Scientist: The target is a GntR family transcriptional regulator from Clostridia: MLVIDKFSRKPIYEQIIEGIEREILTGILAEREQLPSIRELSVKLGINPNTIAKAFLELDRAGVIISSQGRGCFVAADAIERIQERFIPKIAEIRTLAAELASAGIDEKTVQAAVHAAYEENFRKDENL

The starting minibinder is: EDPEEYAADLLYAFLAANGEDPDMDREKAKRFVRRQARGYDLDDEEDLNRALDDIIEQYEANQ

Predicted starting complex, target first:
Amino acid sequence: MLVIDKFSRKPIYEQIIEGIEREILTGILAEREQLPSIRELSVKLGINPNTIAKAFLELDRAGVIISSQGRGCFVAADAIERIQERFIPKIAEIRTLAAELASAGIDEKTVQAAVHAAYEENFRKDENL
Amino acid sequence: EDPEEYAADLLYAFLAANGEDPDMDREKAKRFVRRQARGYDLDDEEDLNRALDDIIEQYEANQ
């Protein structure tokens, strides 16, 4: 379920984009799945339909969703890849930070452990063998 | 980006996402914007939203 903070300084349409992308990345919305209509979302969220249309247009331009004339909007078959492309520049930021740590003599295994810990925190409590 | 083309893309996306019958193509959407958005500053987001509300209301009233 999308959660919108109408009092945030972040524009509502950006919150809609991020919420839809999060549902795609987590599998709540599957690739190729049909999205709810703009009118359905407008009623459910209490948001002006034009604001939702703006979010849908940007998702369509990014290749994350596909508008099918007369049939609604669908998650693109490669939506996850398209969303992840926006984050690739952060790899360069990680390289810059790692170079600084290396210059300070911090062992590479220490840095690797921090990366592994961050990934475990985001994916869930570890459980199973 | 051409503000009239952006508004037309937005109108088209709205109609497609609602599953409405699209005799409307992008050129028709552009013509609707040119006629119905006169007097709005389409580079201003608040004016753009008001223009689109007006256009969609008129489009649906004529269906």
């Amino acid at each position: 379920m999308l959660v919108i903070d109408k009092f945030s300084r972040k524009p509502i349409y950006e919150q809609i984009i991020e919420g839809i992308e999060r549902e795609i990345l987590t599998g709540i919305l599957a690739e190729r799945e049909q999205l709810p209509s703009i009118r359905e979302l407008s009623v459910k969220l209490g948001i002006n339909p034009n604001t939702i249309a703006k979010a849908f247009l940007e998702l369509d331009r990014a290749g994350v969703i596909i508008s099918s004339q007369g049939r609604g909007c669908f998650v693109a078959a490669d939506a996850i890849e398209r969303i992840q492309e926006r984050f690739i520049p952060k790899i360069a930021e990680i390289r810059t930070l790692a170079a600084e740590l290396a210059s300070a003599g911090i062992d590479e295994k220490t840095v690797q452990a921090a990366v592994h810990a961050a990934y475990e925190e985001n994916f869930r409590k570890d459980e199973n063998l | 980006e051409d503000p009239e083309e952006y508004a037309a893309d937005l109108l088209y996306a709205f109609l497609a996402a609602n599953g409405e019958d699209p005799d409307m193509d992008r050129e028709k959407a552009k013509r609707f914007v040119r006629r119905q958005a006169r007097g709005y500053d389409l580079d201003d987001e608040e004016d753009l939203n008001r223009a689109l509300d007006d256009i969609i209301e008129q489009y649906e009233a004529n269906q």

Where is the site?

Colleague: It spans the target's helical residues I38, R39, P49, N50, A53, K54, F56, L57, D60 and R61, plus nearby strands and a loop carrying Q69 and G70. All structures and binding outcomes here are computer predictions, not measurements. Changes name binder residues, and the partners they touch belong to the target.

Scientist: The starting design has no reliable docked position, so no known contacts. What do E1D, F14R, G19W and P22E do to affinity?

Colleague: They leave predicted affinity about level, so the start remains the parent. R14 meets P49, N50 and A53, W19 rests on Q34, R71 and G72, and E22 reaches Q69 and G70, while D1 holds nothing. These contacts bring no evident benefit.

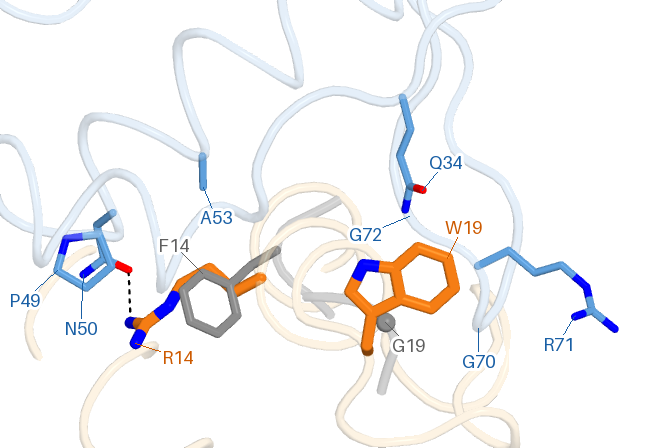
F14R and G19W near the target's P49, N50 and R71, with old side chains gray, new ones orange and target residues blue. Throughout, dashed lines are the polar contacts of just the one model drawn; the text follows the consensus of the predictions, so the two can differ.

Scientist: Would you expect A13M in helix 1 and L52F in helix 3 to help this unplaced binder engage?

Colleague: Yes, predicted binding improves greatly, and this mutant becomes the parent. M13 lies against the target's F56, L57 and D60, and F52 against N50. Methionine's long, flexible side chain plausibly covers a hydrophobic patch that alanine cannot reach, though either change could contribute.

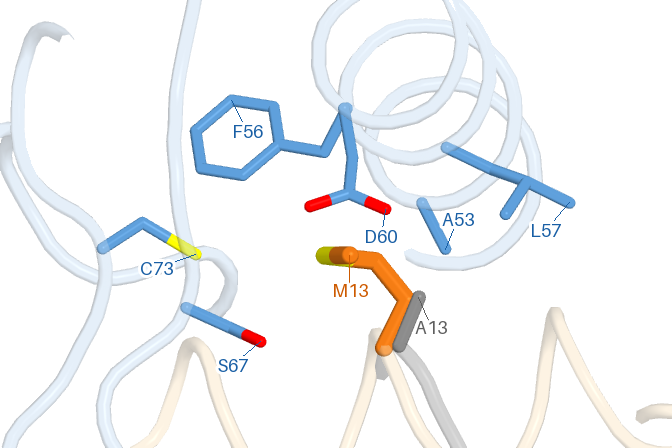
A13M beside the target's F56, L57 and D60.

Scientist: Y6 rests on L57, A17 on I38 and F56, E20 pairs with R39, and D21 grazes Q69. Could Y6A, A17G, E20A and D21E boost binding?

Colleague: No, predicted binding falls sharply, and the binder no longer docks convincingly. Stripping nonpolar surface and a salt bridge together may be too much.

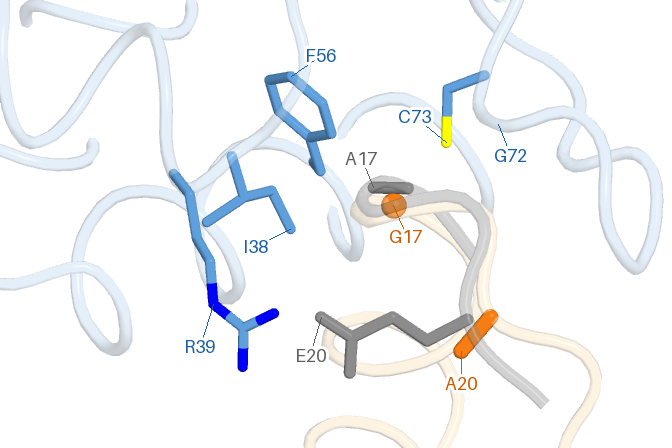
A17G and E20A near the target's I38, R39 and F56.

Scientist: F14 touches I38 and R39, E20 pairs with R39, N49 brushes N50, and D53 hydrogen-bonds to N50. Should F14Y, E20Y, N49D and D53N go into affinity maturation?

Colleague: Yes, modelled binding improves, making this the parent. D49 hydrogen-bonds to N50 and forms a salt bridge with K54. Y14 keeps I38, Y20 skims R39, Q69 and G70, and N53 grazes N48, while the binder's P22 loses a backbone bond to Q69. The new charge pair may help, but it isn't isolated.

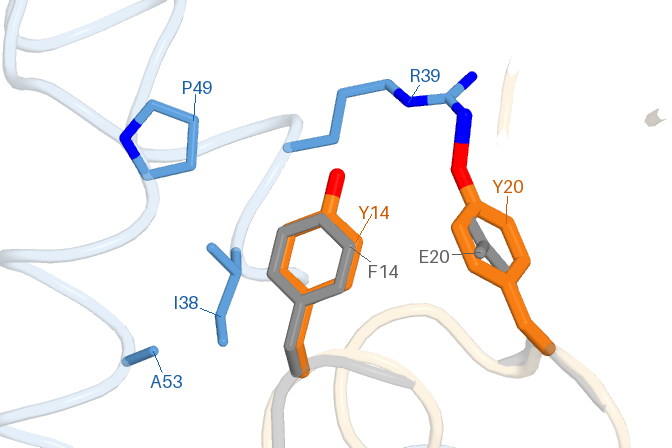
F14Y and E20Y near the target's I38 and R39.

Scientist: K28 and K30 in helix 2 and L48 in helix 3 make no lasting target contact. Would K28E, K30L and L48F be a step backward?

Colleague: No, a predicted step forward, and the new parent. The replacements don't touch the target either, so perhaps they act through the fold. Elsewhere, Y20 gains a backbone bond with G70, P22 meets Q69 and N53 bonds to N50, while the E45 bridge to K54 and the D49 bond to N50 disappear.

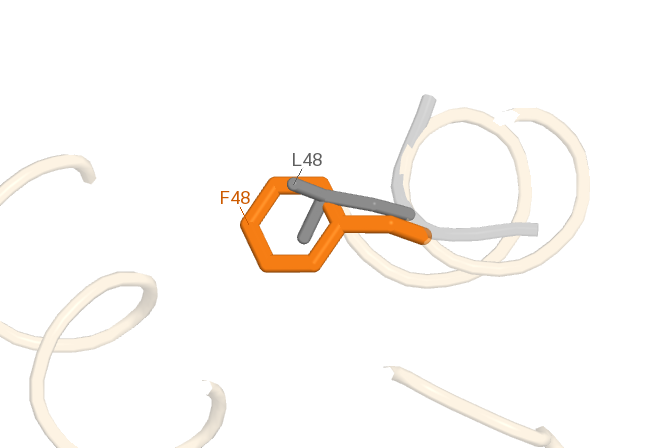
L48F, with no target residue close enough to draw.

Scientist: E1 pairs with R61 and D49 with K54. M13 covers F56, L57 and D60, while Y14 touches I38 and bonds to R39. What do E1S, M13F, Y14L and D49S do to affinity?

Colleague: They greatly reduce predicted affinity, leaving no reliable docked position. A rigid ring may fit poorly where methionine bends, but the lost charges and tyrosine hydroxyl could matter too.

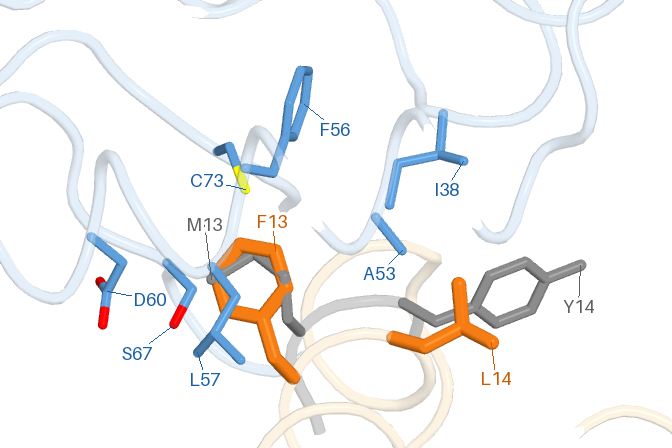
M13F and Y14L near the target's I38, F56 and L57.

Scientist: L10 contacts A53, K54 and L57, and A17 contacts I38 and F56. Y20 holds R39 and G70, and D49 pairs with K54. Would L10M, A17G, Y20D and D49A help engagement?

Colleague: No, they are expected to hinder it. M10 misses A53, G17 trades packing for a backbone bond with I38, and A49 touches nothing. D20 pairs with R39 and Y6 gains bonds to K54 and E58, but these apparently don't compensate.

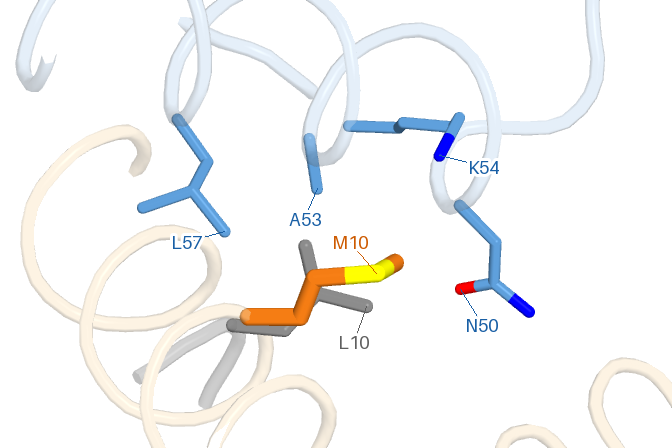
L10M beside the target's A53, K54 and L57.

Scientist: D9 touches L57 and pairs with R61, L15 has no steady partner, and E60 pairs with R39. Could D9A, L15W and E60D boost binding?

Colleague: No, predicted binding stays about level, so the parent stays. A9 keeps L57, W15 grazes Q69, and the binder's D60 only brushes R39. Those salt bridges seem dispensable, perhaps because water competes for exposed charges.

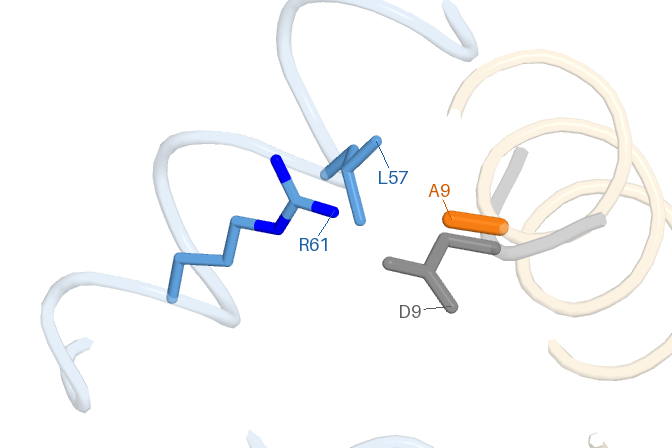
D9A beside the target's L57 and R61.

Scientist: Neither D23 in a loop nor I56 in helix 3 steadily touches the target. Should D23K and I56F go into maturation?

Colleague: No, they severely undermine modelled binding. Neither replacement reaches the target. Y14 picks up P49, but Y12 loses Q69 and D49 loses K54, suggesting an indirect shift.

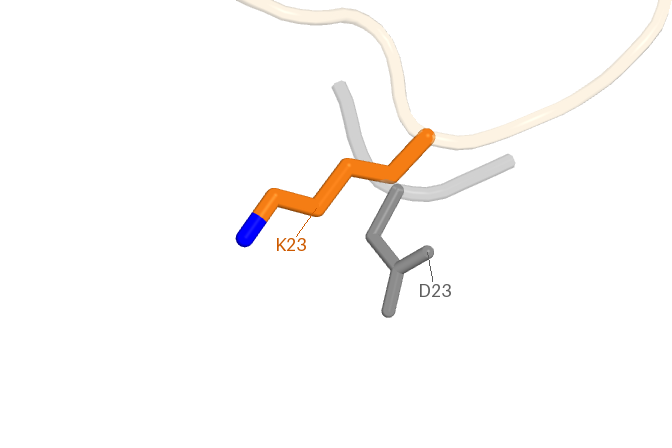
D23K, with no target residue close enough to draw.

Scientist: A17 rests on the target's I38 and F56, and I56 has no steady partner. Would A17G with I56F be a step backward?

Colleague: Yes, predicted binding worsens greatly. G17 keeps only a backbone bond with I38, and the new phenylalanine makes no target contact. A16 loses its backbone bond with G72, and D49 its bridge to K54. I56F is becoming a suspect.

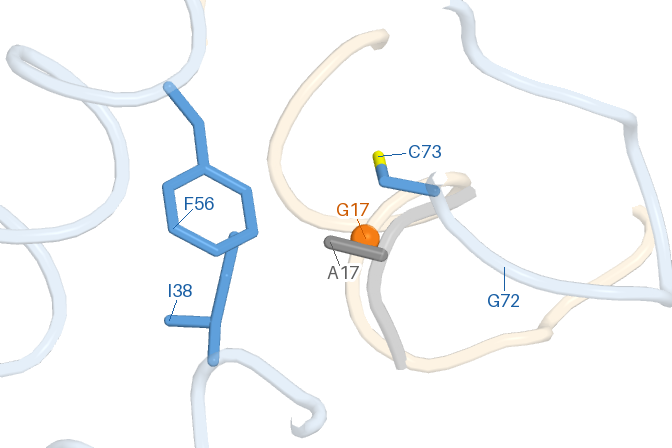
A17G beside the target's I38 and F56.

Scientist: D21 lies against G70. What does D21E do alongside I56F, at that noncontacting position?

Colleague: Together they sharply reduce computed affinity. E21 only skims G70, and Y14 again picks up P49. Such small contact differences hardly explain the drop.

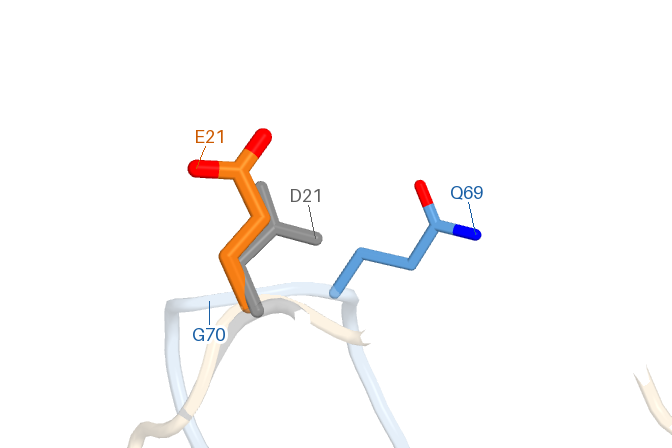
D21E near the target's Q69 and G70.

Scientist: P22 rests on Q69, and A17 on I38 and F56. Would A17G, P22V and I56F help engagement?

Colleague: No, they should hinder it greatly, by prediction. G17 and V22 make backbone bonds to I38 and Q69 respectively, but Y14 slips from I38 to P49, and E60 loses R39. The binder may be sitting differently.

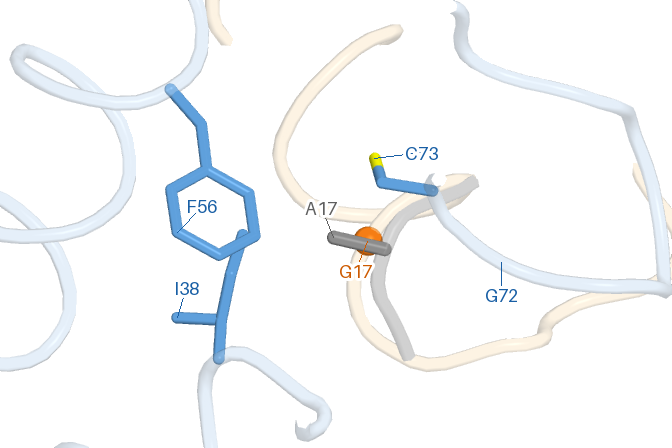
A17G near the target's I38, F56 and G72.

Scientist: The binder's loop residues R38 and D43 have no steady partners, while F52 lies against N50. Could R38K, D43E and F52V boost binding?

Colleague: No, predicted binding falls. K38 and E43 keep their charges and stay clear of the target, while V52 scarcely reaches N50. Valine's shorter side chain is the likeliest cause.

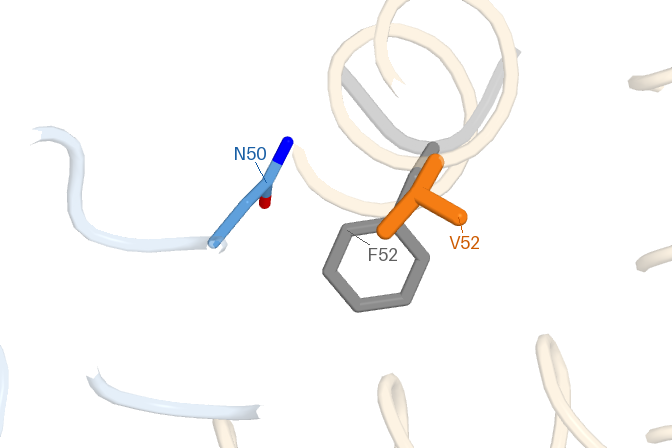
F52V beside the target's N50.

Scientist: Y6 touches L57, A17 touches I38 and F56, Y20 holds R39 and G70, and F52 meets N50. Should Y6R, A17G, Y20E and F52L go into maturation?

Colleague: They're optional; predicted binding barely moves, and the parent stays. R6 pairs with E58, though near the like-charged R61. G17 bonds to I38's backbone, E20 pairs with R39 and keeps G70, and L52 still covers N50. Leucine seems large enough, and the new charge pairs may offset lost packing.

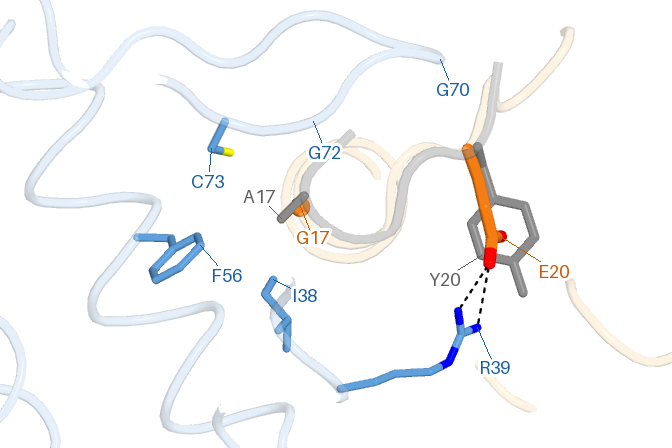
A17G and Y20E near the target's I38, R39 and G70.

Scientist: M24 has no steady partner, while A17 sits on I38 and F56. Would A17G with M24A be a step backward?

Colleague: Yes, modelled binding worsens. G17 again swaps packing for a backbone bond, A24 touches nothing, and D49 loses K54. Glycine removes a methyl group and tends to loosen helices, a plausible cost, although M24A may contribute.

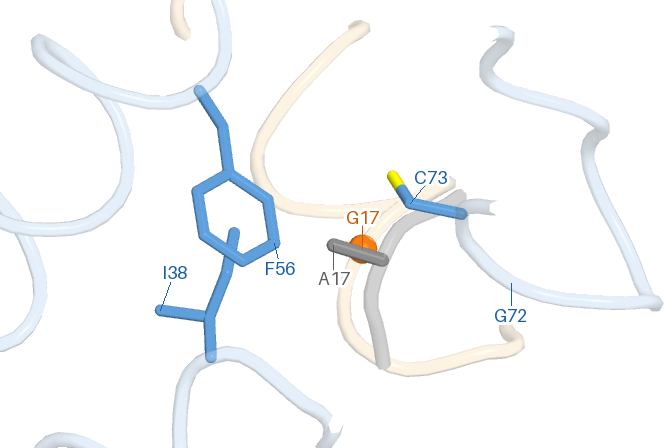
A17G beside the target's I38 and F56.

Scientist: With P22 resting on Q69 and I56 out of steady contact, what do P22V and I56F alone do to affinity?

Colleague: They greatly reduce predicted affinity. V22 makes a backbone bond to Q69, Y12 loses Q69, and Y14 gains P49. Every mutant carrying I56F fares much worse, whatever accompanies it. It never appears alone, but I infer that the bulkier ring disturbs the binder's helix packing.

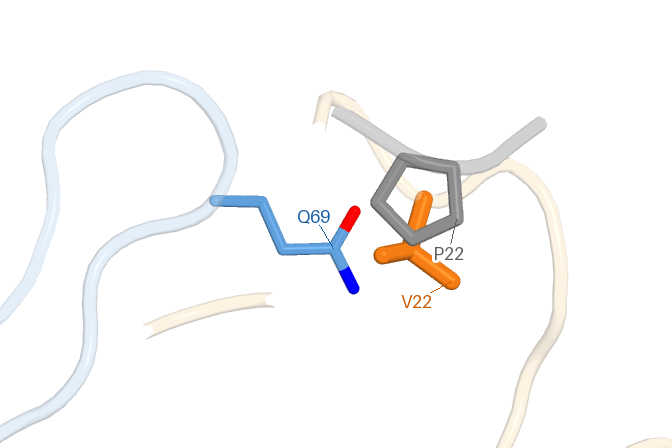
P22V beside the target's Q69.

Scientist: E1 pairs with R61, Y6 touches L57, P22 touches Q69, and F52 meets N50. Would E1Y, Y6D, P22L and F52S help engagement?

Colleague: No, a large loss is predicted. Y1 and S52 hold nothing, D6 pairs with R61, and L22's backbone bonds to Q69. The binder's R26 gains the target's D60, but D49, N53 and E60 lose their polar links. Helix 3 seems to be letting go, consistent with position 52 needing bulk.

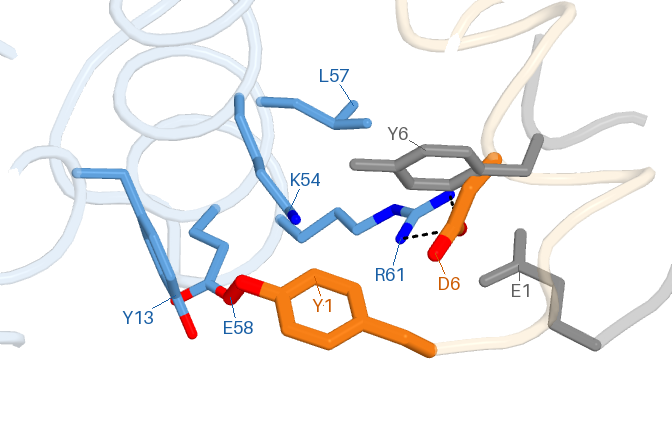
Y6D and E1Y near the target's L57, E58 and R61.

Scientist: Y12 rests on Q69, and D49 pairs with K54. Could Y12R and D49E boost binding?

Colleague: No, computed binding stays about level, and the parent stands. R12 grazes Q69, E49 leans on N50 instead of pairing with K54, and N53 loses its bond to N50. The K54 bridge appears nonessential.

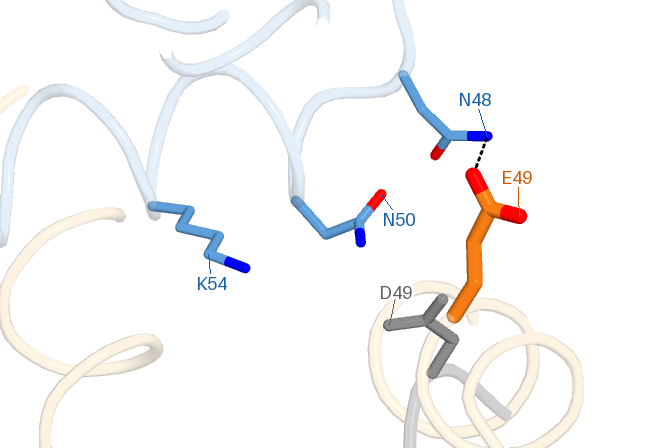
D49E near the target's N48, N50 and K54.

Scientist: L10 contacts A53, K54 and L57, L15 has no steady partner, and E60 pairs with R39. Should L10M, L15R and E60G go into maturation?

Colleague: They're optional, with predicted binding about the same. M10 shifts to N50 and K54, R15 hydrogen-bonds to Q69, and G60 touches nothing. Y6 gains K54 and E58, while D49 loses K54. Gains and losses may cancel.

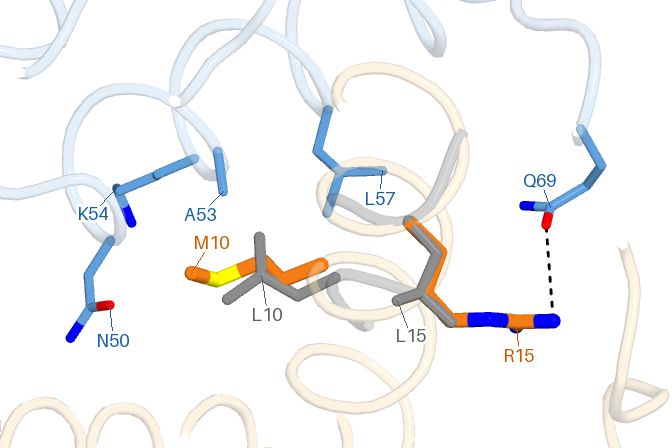
L10M and L15R near the target's N50, K54 and Q69.

Scientist: Which design is best overall?

Colleague: The current parent, predicted to dock confidently and bind far better than the start. It carries A13M, F14Y, E20Y, K28E, K30L, L48F, N49D, L52F and D53N: EDPEEYAADLLYMYLAANGYDPDMDREEALRFVRRQARGYDLDDEEDFDRAFNDIIEQYEANQ

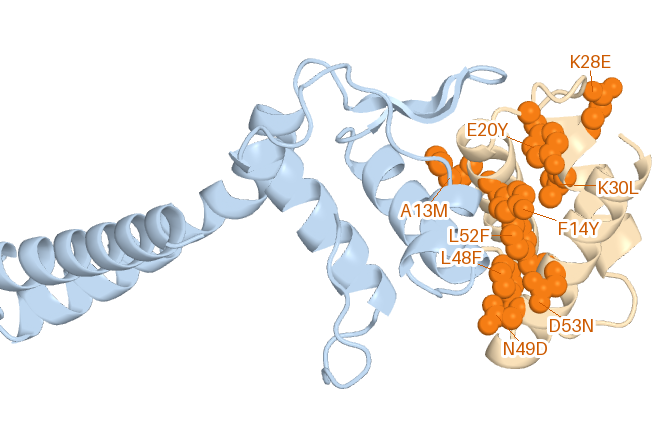
The final complex, with the target pale blue, the binder pale orange and side chains that differ from the start as orange spheres.

Scientist: So what does this target want from a binder?

Colleague: The predictions favor a largely nonpolar face on helix 1: flexible M13 on the target's F56 and L57, leucine or methionine at 10, Y14 against I38 and R39, and A17 on I38 and F56. In the following loop, tyrosine or glutamate at 20 engages R39 while its backbone holds G70. On helix 3, they favor phenylalanine or leucine at 52 against N50. Acidic residues complement the target's R39, K54 and R61, but the bridges from binder positions 9, 49 and 60 look expendable.

The predictions argue against small residues at 52, usually against glycine at 17, and against the combination that puts phenylalanine at 13 and leucine at 14. Most consistently, they favor keeping the binder's I56 over phenylalanine, even though it makes no steady contact with the target.